The target is an SprT-like domain-containing protein from Planctomycetota.

Target sequence: MTWQQSKNKAVYKKSNSIKDTLFKPNKTTMMYAKRLLISADAAERQVLGQKLLNEISQSLSIPPPQLNVYDKRQNHSLKDGKLMKKTYGTYKAGNITINNKTAIRQTVVAPKTFLDTLIHEFMHHYDYEVLKLPSSLHTAGFYYRLGDIMKKLIR

Starting minibinder sequence: MKKYKLVAKVHKVIDEDGEPWYKQKLGRYDEEKKKFVELSKPMKVYPSDVVESAINFFGSEFPDVDDDDDIDFYLGDNPKPYTKEEFEKLLEQ

Folding the sequences together gives this model.
Amino acid sequence: MTWQQSKNKAVYKKSNSIKDTLFKPNKTTMMYAKRLLISADAAERQVLGQKLLNEISQSLSIPPPQLNVYDKRQNHSLKDGKLMKKTYGTYKAGNITINNKTAIRQTVVAPKTFLDTLIHEFMHHYDYEVLKLPSSLHTAGFYYRLGDIMKKLIR
Amino acid sequence: MKKYKLVAKVHKVIDEDGEPWYKQKLGRYDEEKKKFVELSKPMKVYPSDVVESAINFFGSEFPDVDDDDDIDFYLGDNPKPYTKEEFEKLLEQ
Repeated sequence: MTWQQSKNKAVYKKSNSIKDTLFKPNKTTMMYAKRLLISADAAERQVLGQKLLNEISQSLSIPPPQLNVYDKRQNHSLKDGKLMKKTYGTYKAGNITINNKTAIRQTVVAPKTFLDTLIHEFMHHYDYEVLKLPSSLHTAGFYYRLGDIMKKLIR
Repeated sequence: MKKYKLVAKVHKVIDEDGEPWYKQKLGRYDEEKKKFVELSKPMKVYPSDVVESAINFFGSEFPDVDDDDDIDFYLGDNPKPYTKEEFEKLLEQ
């Protein structure tokens, strides 16, 4: 086992051992989530999404990530007219980017999909800022924590 | 010699705009007793994360499991499993 493989196993173990988040919902976070669940416009989603992330981050005593929502297609690749890959959103160094139109149909991303994507990318921020993980790997623990925040937002 | 098989049961979930997500359950299968034991609750995962999340889960739950260990991936009601490599190619389409 190489040093990198050994380091990754330690990160897996820590990530998988933490199934809940420290997030404490309140009326404000539930209200922003509710409004996002009926939203469509990219500018509106950027404003409401940023407000939601600010409230969650304040609850966790961490700096909020920056959200950018663009009125364009999700990044994707095709081969022989078939979808090979698409990106719902990205997280890098405290910045979340979400494109508000679907890759193939070029329709406005559904509200539930947008919220799911927003919280998925925020969970990377949570892993770095709250859990102090050296990398935010897609583990079962990551998805358990994602489910925990989502449940708390949509009570 | 292992008495069980690592299994990922995966179902495609089409969202409101026709794009896929996947619901995944992870567990093990006792081949002699023909009994599946769920080790994880269902998770809604990005298509790109299905294989990664399974590997990371089993690697943390079973100290002797490595990145190359066989995991049987089942898609929907198809009774024939896919290998890790086959499933990665399938999901990239």

Every structure here, and every gain, loss or lack of effect, is a computational estimate rather than a measurement.

Trial 1 makes E19K/K44W/E52G/F57M in the starting design and is predicted to weaken binding greatly. In the starting design, the binder's Glu19 and Lys44 form salt bridges with the target's Lys86 and Asp116, Glu52 hydrogen-bonds to target His138, and Phe57 rests against target Ala140. The mutations remove the charges behind both bridges and the side chain at 52. The variant cannot be placed reliably on the target, so no one mutation can be blamed.

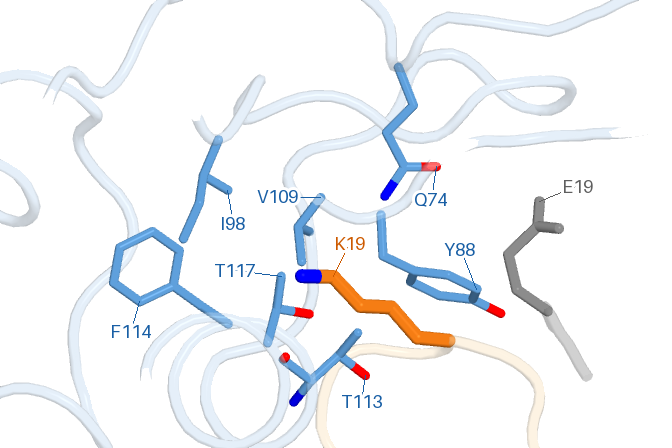
E19K, with the variant laid onto the earlier design's pose near target Tyr88 and Thr113, showing the old side chain in gray, the new one in orange and target residues in blue. Throughout, dashed lines are the polar contacts of just the one model drawn; the text follows the consensus of the predictions, so the two can differ.

Trial 2, E16Q/N56Y, is predicted to be harmful. Binder Glu16 lies against the target's Ala110, while Asn56, in the binder's first helix, hydrogen-bonds to target Tyr12 and the backbone of His138. A tyrosine ring may be too bulky there, but the variant's position is too uncertain to tell.

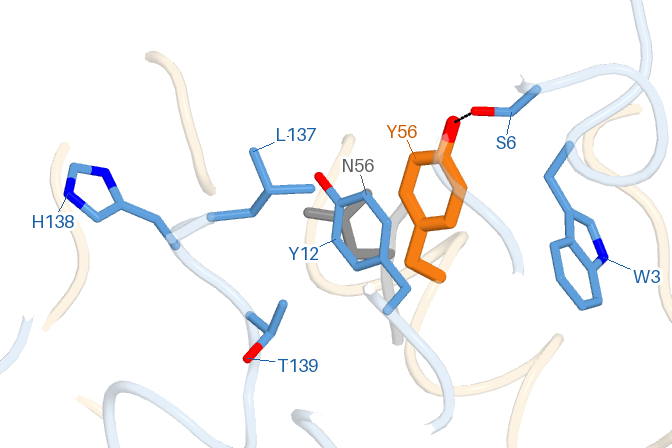
N56Y among target Trp3, Tyr12, His138 and Thr139.

Trial 3 combines E19Q/K44R/V65A/E92R and is predicted to diminish binding sharply. Glutamine at 19 lacks the charge that paired with target Lys86, whereas arginine at 44 stays positive. Binder Val65 bonded to target Lys9 through its backbone, and Glu92 only grazed the target. With no trustworthy model of the complex, the cause stays open.

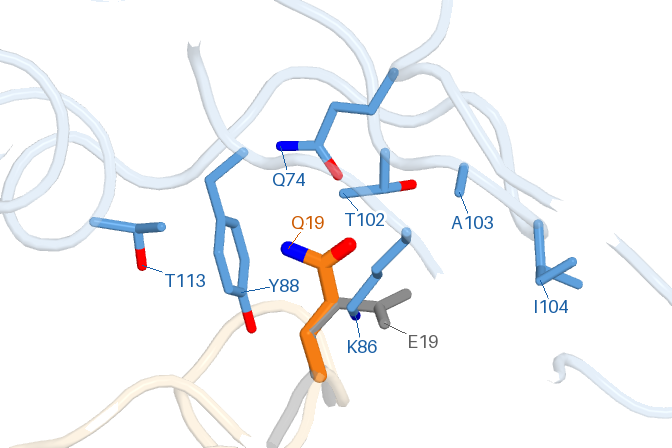
E19Q with target Lys86, Tyr88 and Thr113.

In trial 4, S53I is predicted to strengthen binding greatly. Ser53, in the binder's first helix, hardly reaches the target, but isoleucine sits against the target's Thr139, Ala140 and Tyr143. A branched hydrophobic side chain probably fills space that serine left empty. That seems to outweigh losses elsewhere, including the salt bridge from binder Lys44 to target Asp116. This variant becomes the working design.

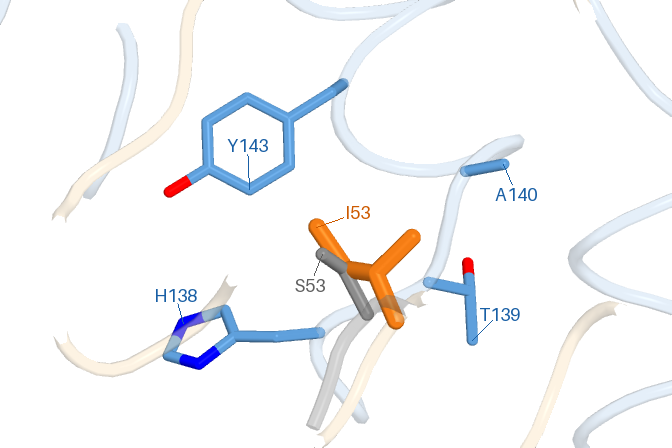
S53I with target Thr139, Ala140 and Tyr143.

Trial 5, N56Q, is predicted to be very harmful. Binder Asn56 touches the target's Tyr12 and Thr139 and hydrogen-bonds to Asn16 and the His138 backbone. Glutamine keeps only the Tyr12 contact. It has the same amide group, so its extra carbon likely carries that group out of position.

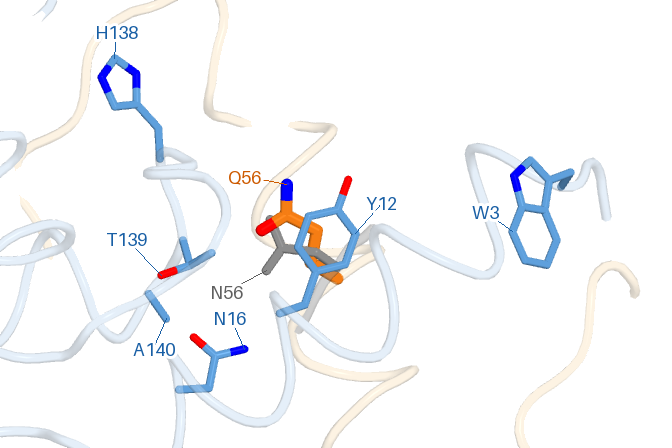
N56Q with target Tyr12, Asn16, His138 and Thr139.

With G59F/D67E, trial 6 is predicted to boost binding. Gly59, in the binder's first helix, only brushes target Lys9. Phenylalanine lies against Lys9 and Tyr12, and its backbone hydrogen-bonds to Lys9. Binder Glu67 just reaches target Gln5, where aspartate had no lasting contact. The added ring is the likelier source of the gain, though neither mutation is tested alone. Both join the working design.

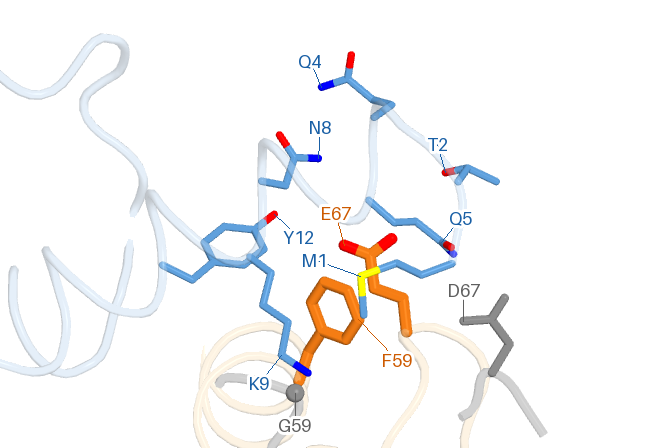
G59F/D67E near target Gln5, Lys9 and Tyr12.

Trial 7 introduces E16T/V45L, which is predicted to weaken binding substantially. Threonine at 16 loses the contact that glutamate made with target Ala110. Leucine at 45, on a binder strand, meets target Tyr143 as valine did, but the backbone of neighboring Tyr46 no longer hydrogen-bonds to Tyr143. Valine suits strands well, and leucine may shift this one, although either mutation could be responsible.

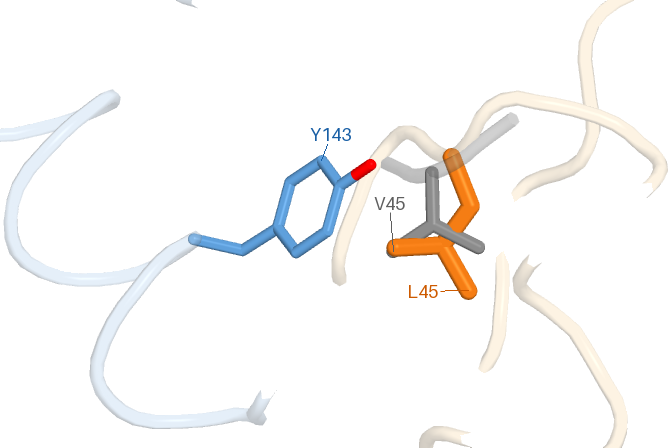
V45L beside target Tyr143.

I53L, in trial 8, is predicted to diminish binding severely. Binder Ile53 fits against the target's Thr139, Ala140 and Tyr143, whereas the leucine variant finds no dependable placement. The two side chains match in size and are both hydrophobic, which suggests that the position of the branch matters here.

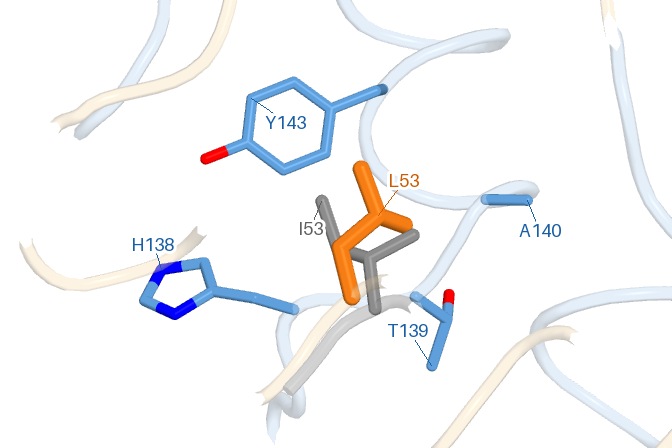
I53L with target Thr139, Ala140 and Tyr143.

Trial 9 tries N56Q on the current working design, where it is predicted to be strongly harmful. This time glutamine keeps the contacts with target Tyr12 and Thr139 and hydrogen-bonds to Asn16. However, the bond to the target's His138 backbone goes, and binder Ile53 comes away from Thr139. As in trial 5, the longer side chain appears to fit poorly.

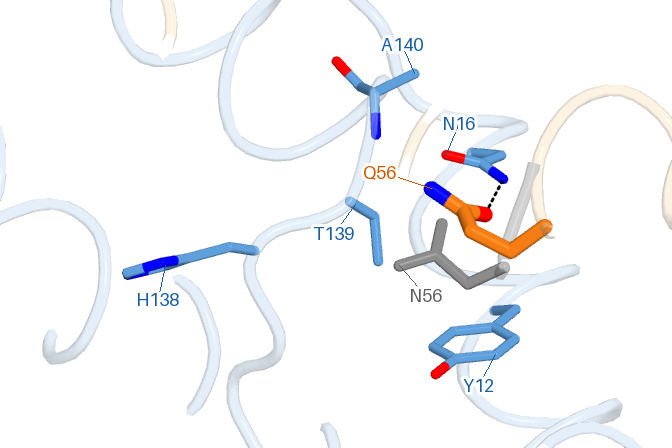
N56Q among target Tyr12, Asn16, His138 and Thr139.

Trial 10, F59R, is predicted to weaken binding considerably. Binder Phe59 covers the target's Lys9 and Tyr12, while arginine only skims Lys9 and loses the backbone hydrogen bond to it. A flexible, positively charged side chain is probably a poor substitute for a nonpolar ring, especially beside a lysine.

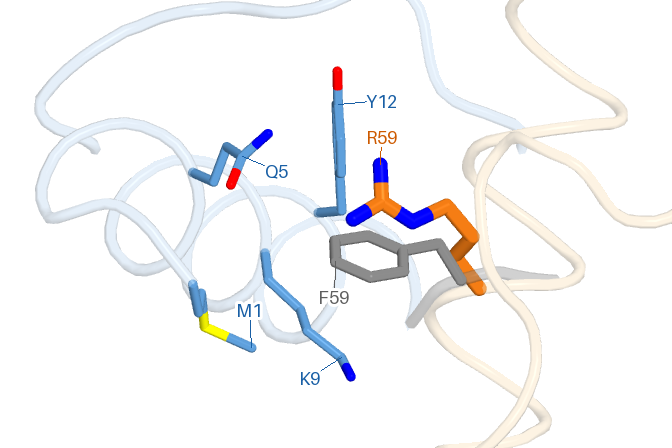
F59R near target Lys9 and Tyr12.

Trial 11 brings D17S/E19K/N56T/F59L and is predicted to be helpful. In the binder's first helix, Thr56 keeps contact with target Tyr12 and Thr139, gives up the bond to the His138 backbone, and gains Trp3 and a backbone hydrogen bond to Asn16. Leu59 stays on target Tyr12 and trades Lys9 for Trp3 and Gln4. Binder Glu52 also reaches Trp3 and bonds to the His138 backbone.

Away from the helix, binder Ser17 loses aspartate's hydrogen bonds to target Ala110 and Thr113, and Lys19 exchanges the Lys86 salt bridge for contacts with Tyr88 and Thr113. Gathering around the large Trp3 ring may explain the gain, but no mutation is isolated. E19K was also part of trial 1, so it is evidently not ruinous in every setting. All four mutations enter the working design.

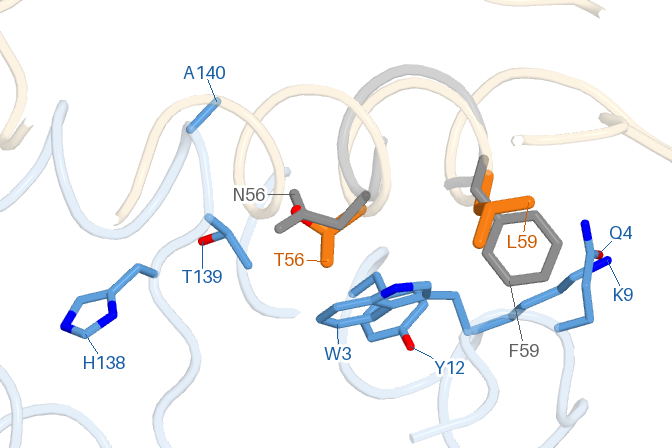
N56T/F59L with target Trp3, Gln4, Tyr12 and Thr139.

In trial 12, W21M/E52Y is predicted to diminish binding greatly. Binder Trp21 rests on target Asp116, and methionine makes no stable contact in its place. Tyrosine at 52 touches the target's Leu137 and His138, but loses Trp3 and glutamate's hydrogen bonds to the His138 side chain and backbone. Binder Thr56 leaves Trp3 too. The new ring apparently does not make up for these losses, whose separate costs are unknown.

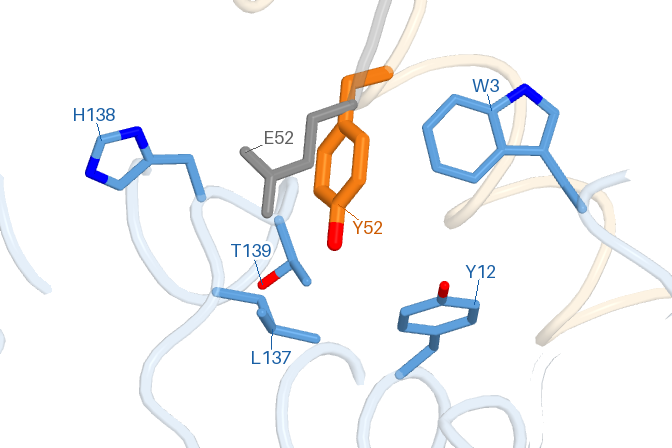
E52Y with target Trp3, Leu137 and His138.

Trial 13, K44A/D49E/T56I/L91Q, is predicted to be very harmful, and gives no credible bound arrangement. Binder Lys44 and Leu91 have little or no contact to lose. Asp49, however, hydrogen-bonds to the target's His138 and Tyr143, and Thr56 sits among Trp3, Tyr12 and Thr139. Enlarging either could crowd a close fit, though this is only an inference.

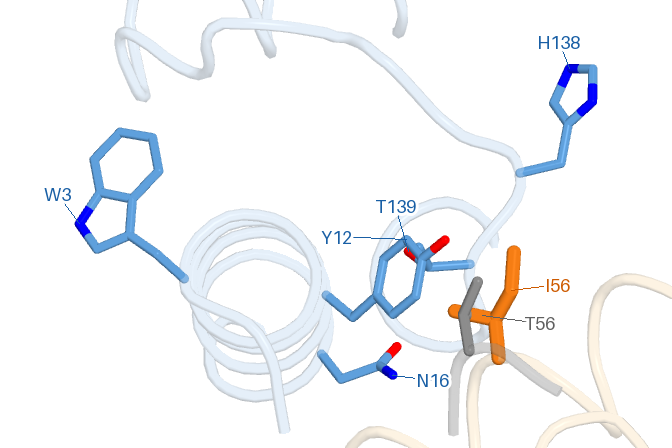
T56I with target Trp3, Tyr12 and Thr139.

The K19D/D49N/E67K/L91N mutations of trial 14 are predicted to weaken binding markedly. Binder Asp19 restores a salt bridge with target Lys86 but leaves Tyr88 and Thr113. Asn49 keeps the hydrogen bonds to target His138 and Tyr143, while losing its charge and its close fit against Tyr143. Binder Asn91 scarcely meets the target. Target Trp3 loses contact with position 67 and with binder Glu52 and Thr56, which may matter more than the recovered bridge.

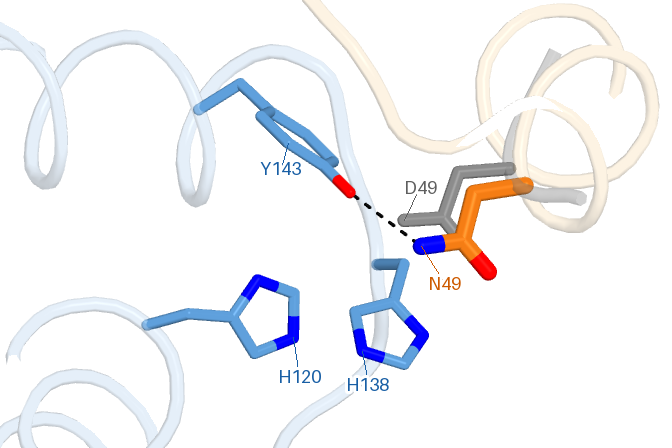
D49N with target His120, His138 and Tyr143.

Trial 15 makes S40D/I55T/F57Y/L59Q and is predicted to diminish binding. Binder Asp40 gains a hydrogen bond to target Tyr144, and Tyr57 stays as peripheral as phenylalanine was. Thr55 loses isoleucine's contact with target Trp3, and Gln59 lies against Lys9 and Tyr12 rather than Trp3, Gln4 and Tyr12. Binder Glu52 and Thr56 also part from Trp3. Polar replacements at 55 and 59 plausibly give that ring too little hydrophobic surface.

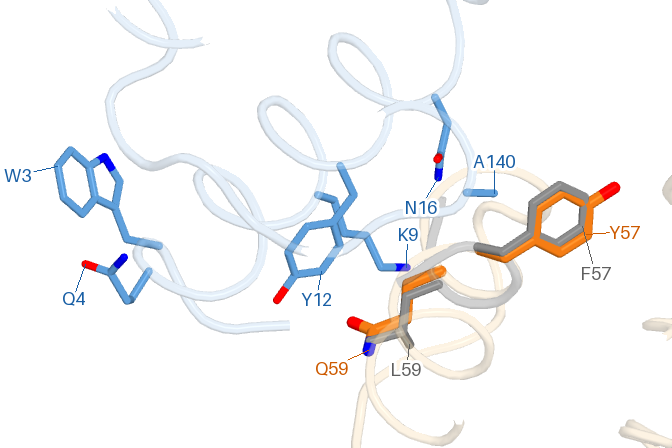
L59Q/F57Y with target Trp3, Lys9, Tyr12 and Ala140.

Trial 16 tests V45L alone, and it is predicted to be highly harmful. Binder Val45 lies against target Tyr143, while the leucine variant cannot be positioned with confidence. This suggests that the strand needs the smaller, beta-branched side chain, and that V45L contributed to the loss in trial 7.

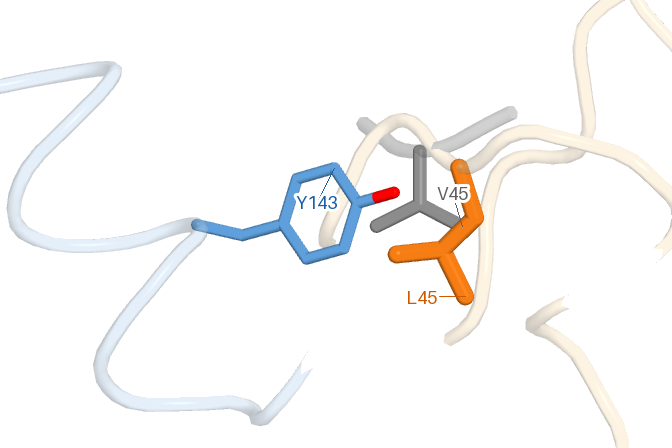
V45L next to target Tyr143.

The best design overall is that of trial 11, carrying D17S/E19K/S53I/N56T/G59L/D67E relative to the start. It is predicted to bind much more strongly than the starting design, with a confidently modelled interface.

Final sequence: MKKYKLVAKVHKVIDESGKPWYKQKLGRYDEEKKKFVELSKPMKVYPSDVVEIAITFFLSEFPDVDEDDDIDFYLGDNPKPYTKEEFEKLLEQ

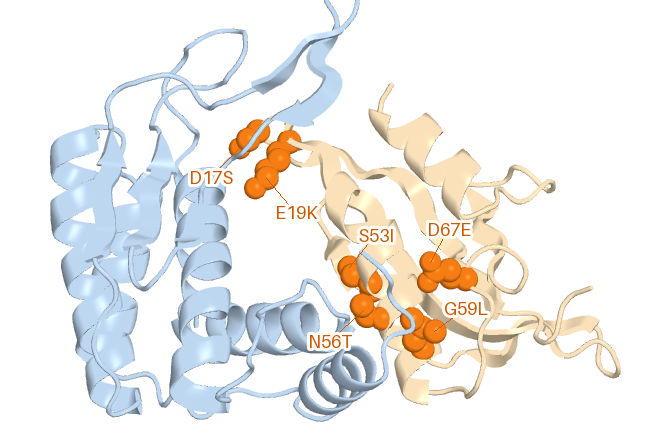
The whole final complex, with the target in pale blue, the binder in pale orange and side chains that differ from the start as orange spheres.

The predictions favor a binder that covers the target's Thr139, Ala140 and Tyr143 with precisely shaped hydrophobic side chains. The clearest evidence is for isoleucine at binder position 53 and valine at 45, and leucine is disfavored at both. Position 56 appears to need a short polar residue, asparagine or threonine. Glutamine is harmful there on its own, and tyrosine and isoleucine occur only in poorer variants.

Toward the target's Trp3 and Tyr12, the predictions favor leucine or phenylalanine at binder position 59 and isoleucine at 55. Arginine at 59 is best avoided, as are polar replacements that coincide with losing Trp3. Around target His138, they support keeping binder Asp49 and Glu52 as hydrogen-bond partners, though these positions are changed only alongside others. Binder Tyr46, against target Tyr88 and His120, is never varied, and Trp21, against Asp116, is changed only in a poorer combination. The starting salt bridges to target Lys86 and Asp116 are both absent from the best design, so close shape matching seems to count for more than charge pairing on this surface.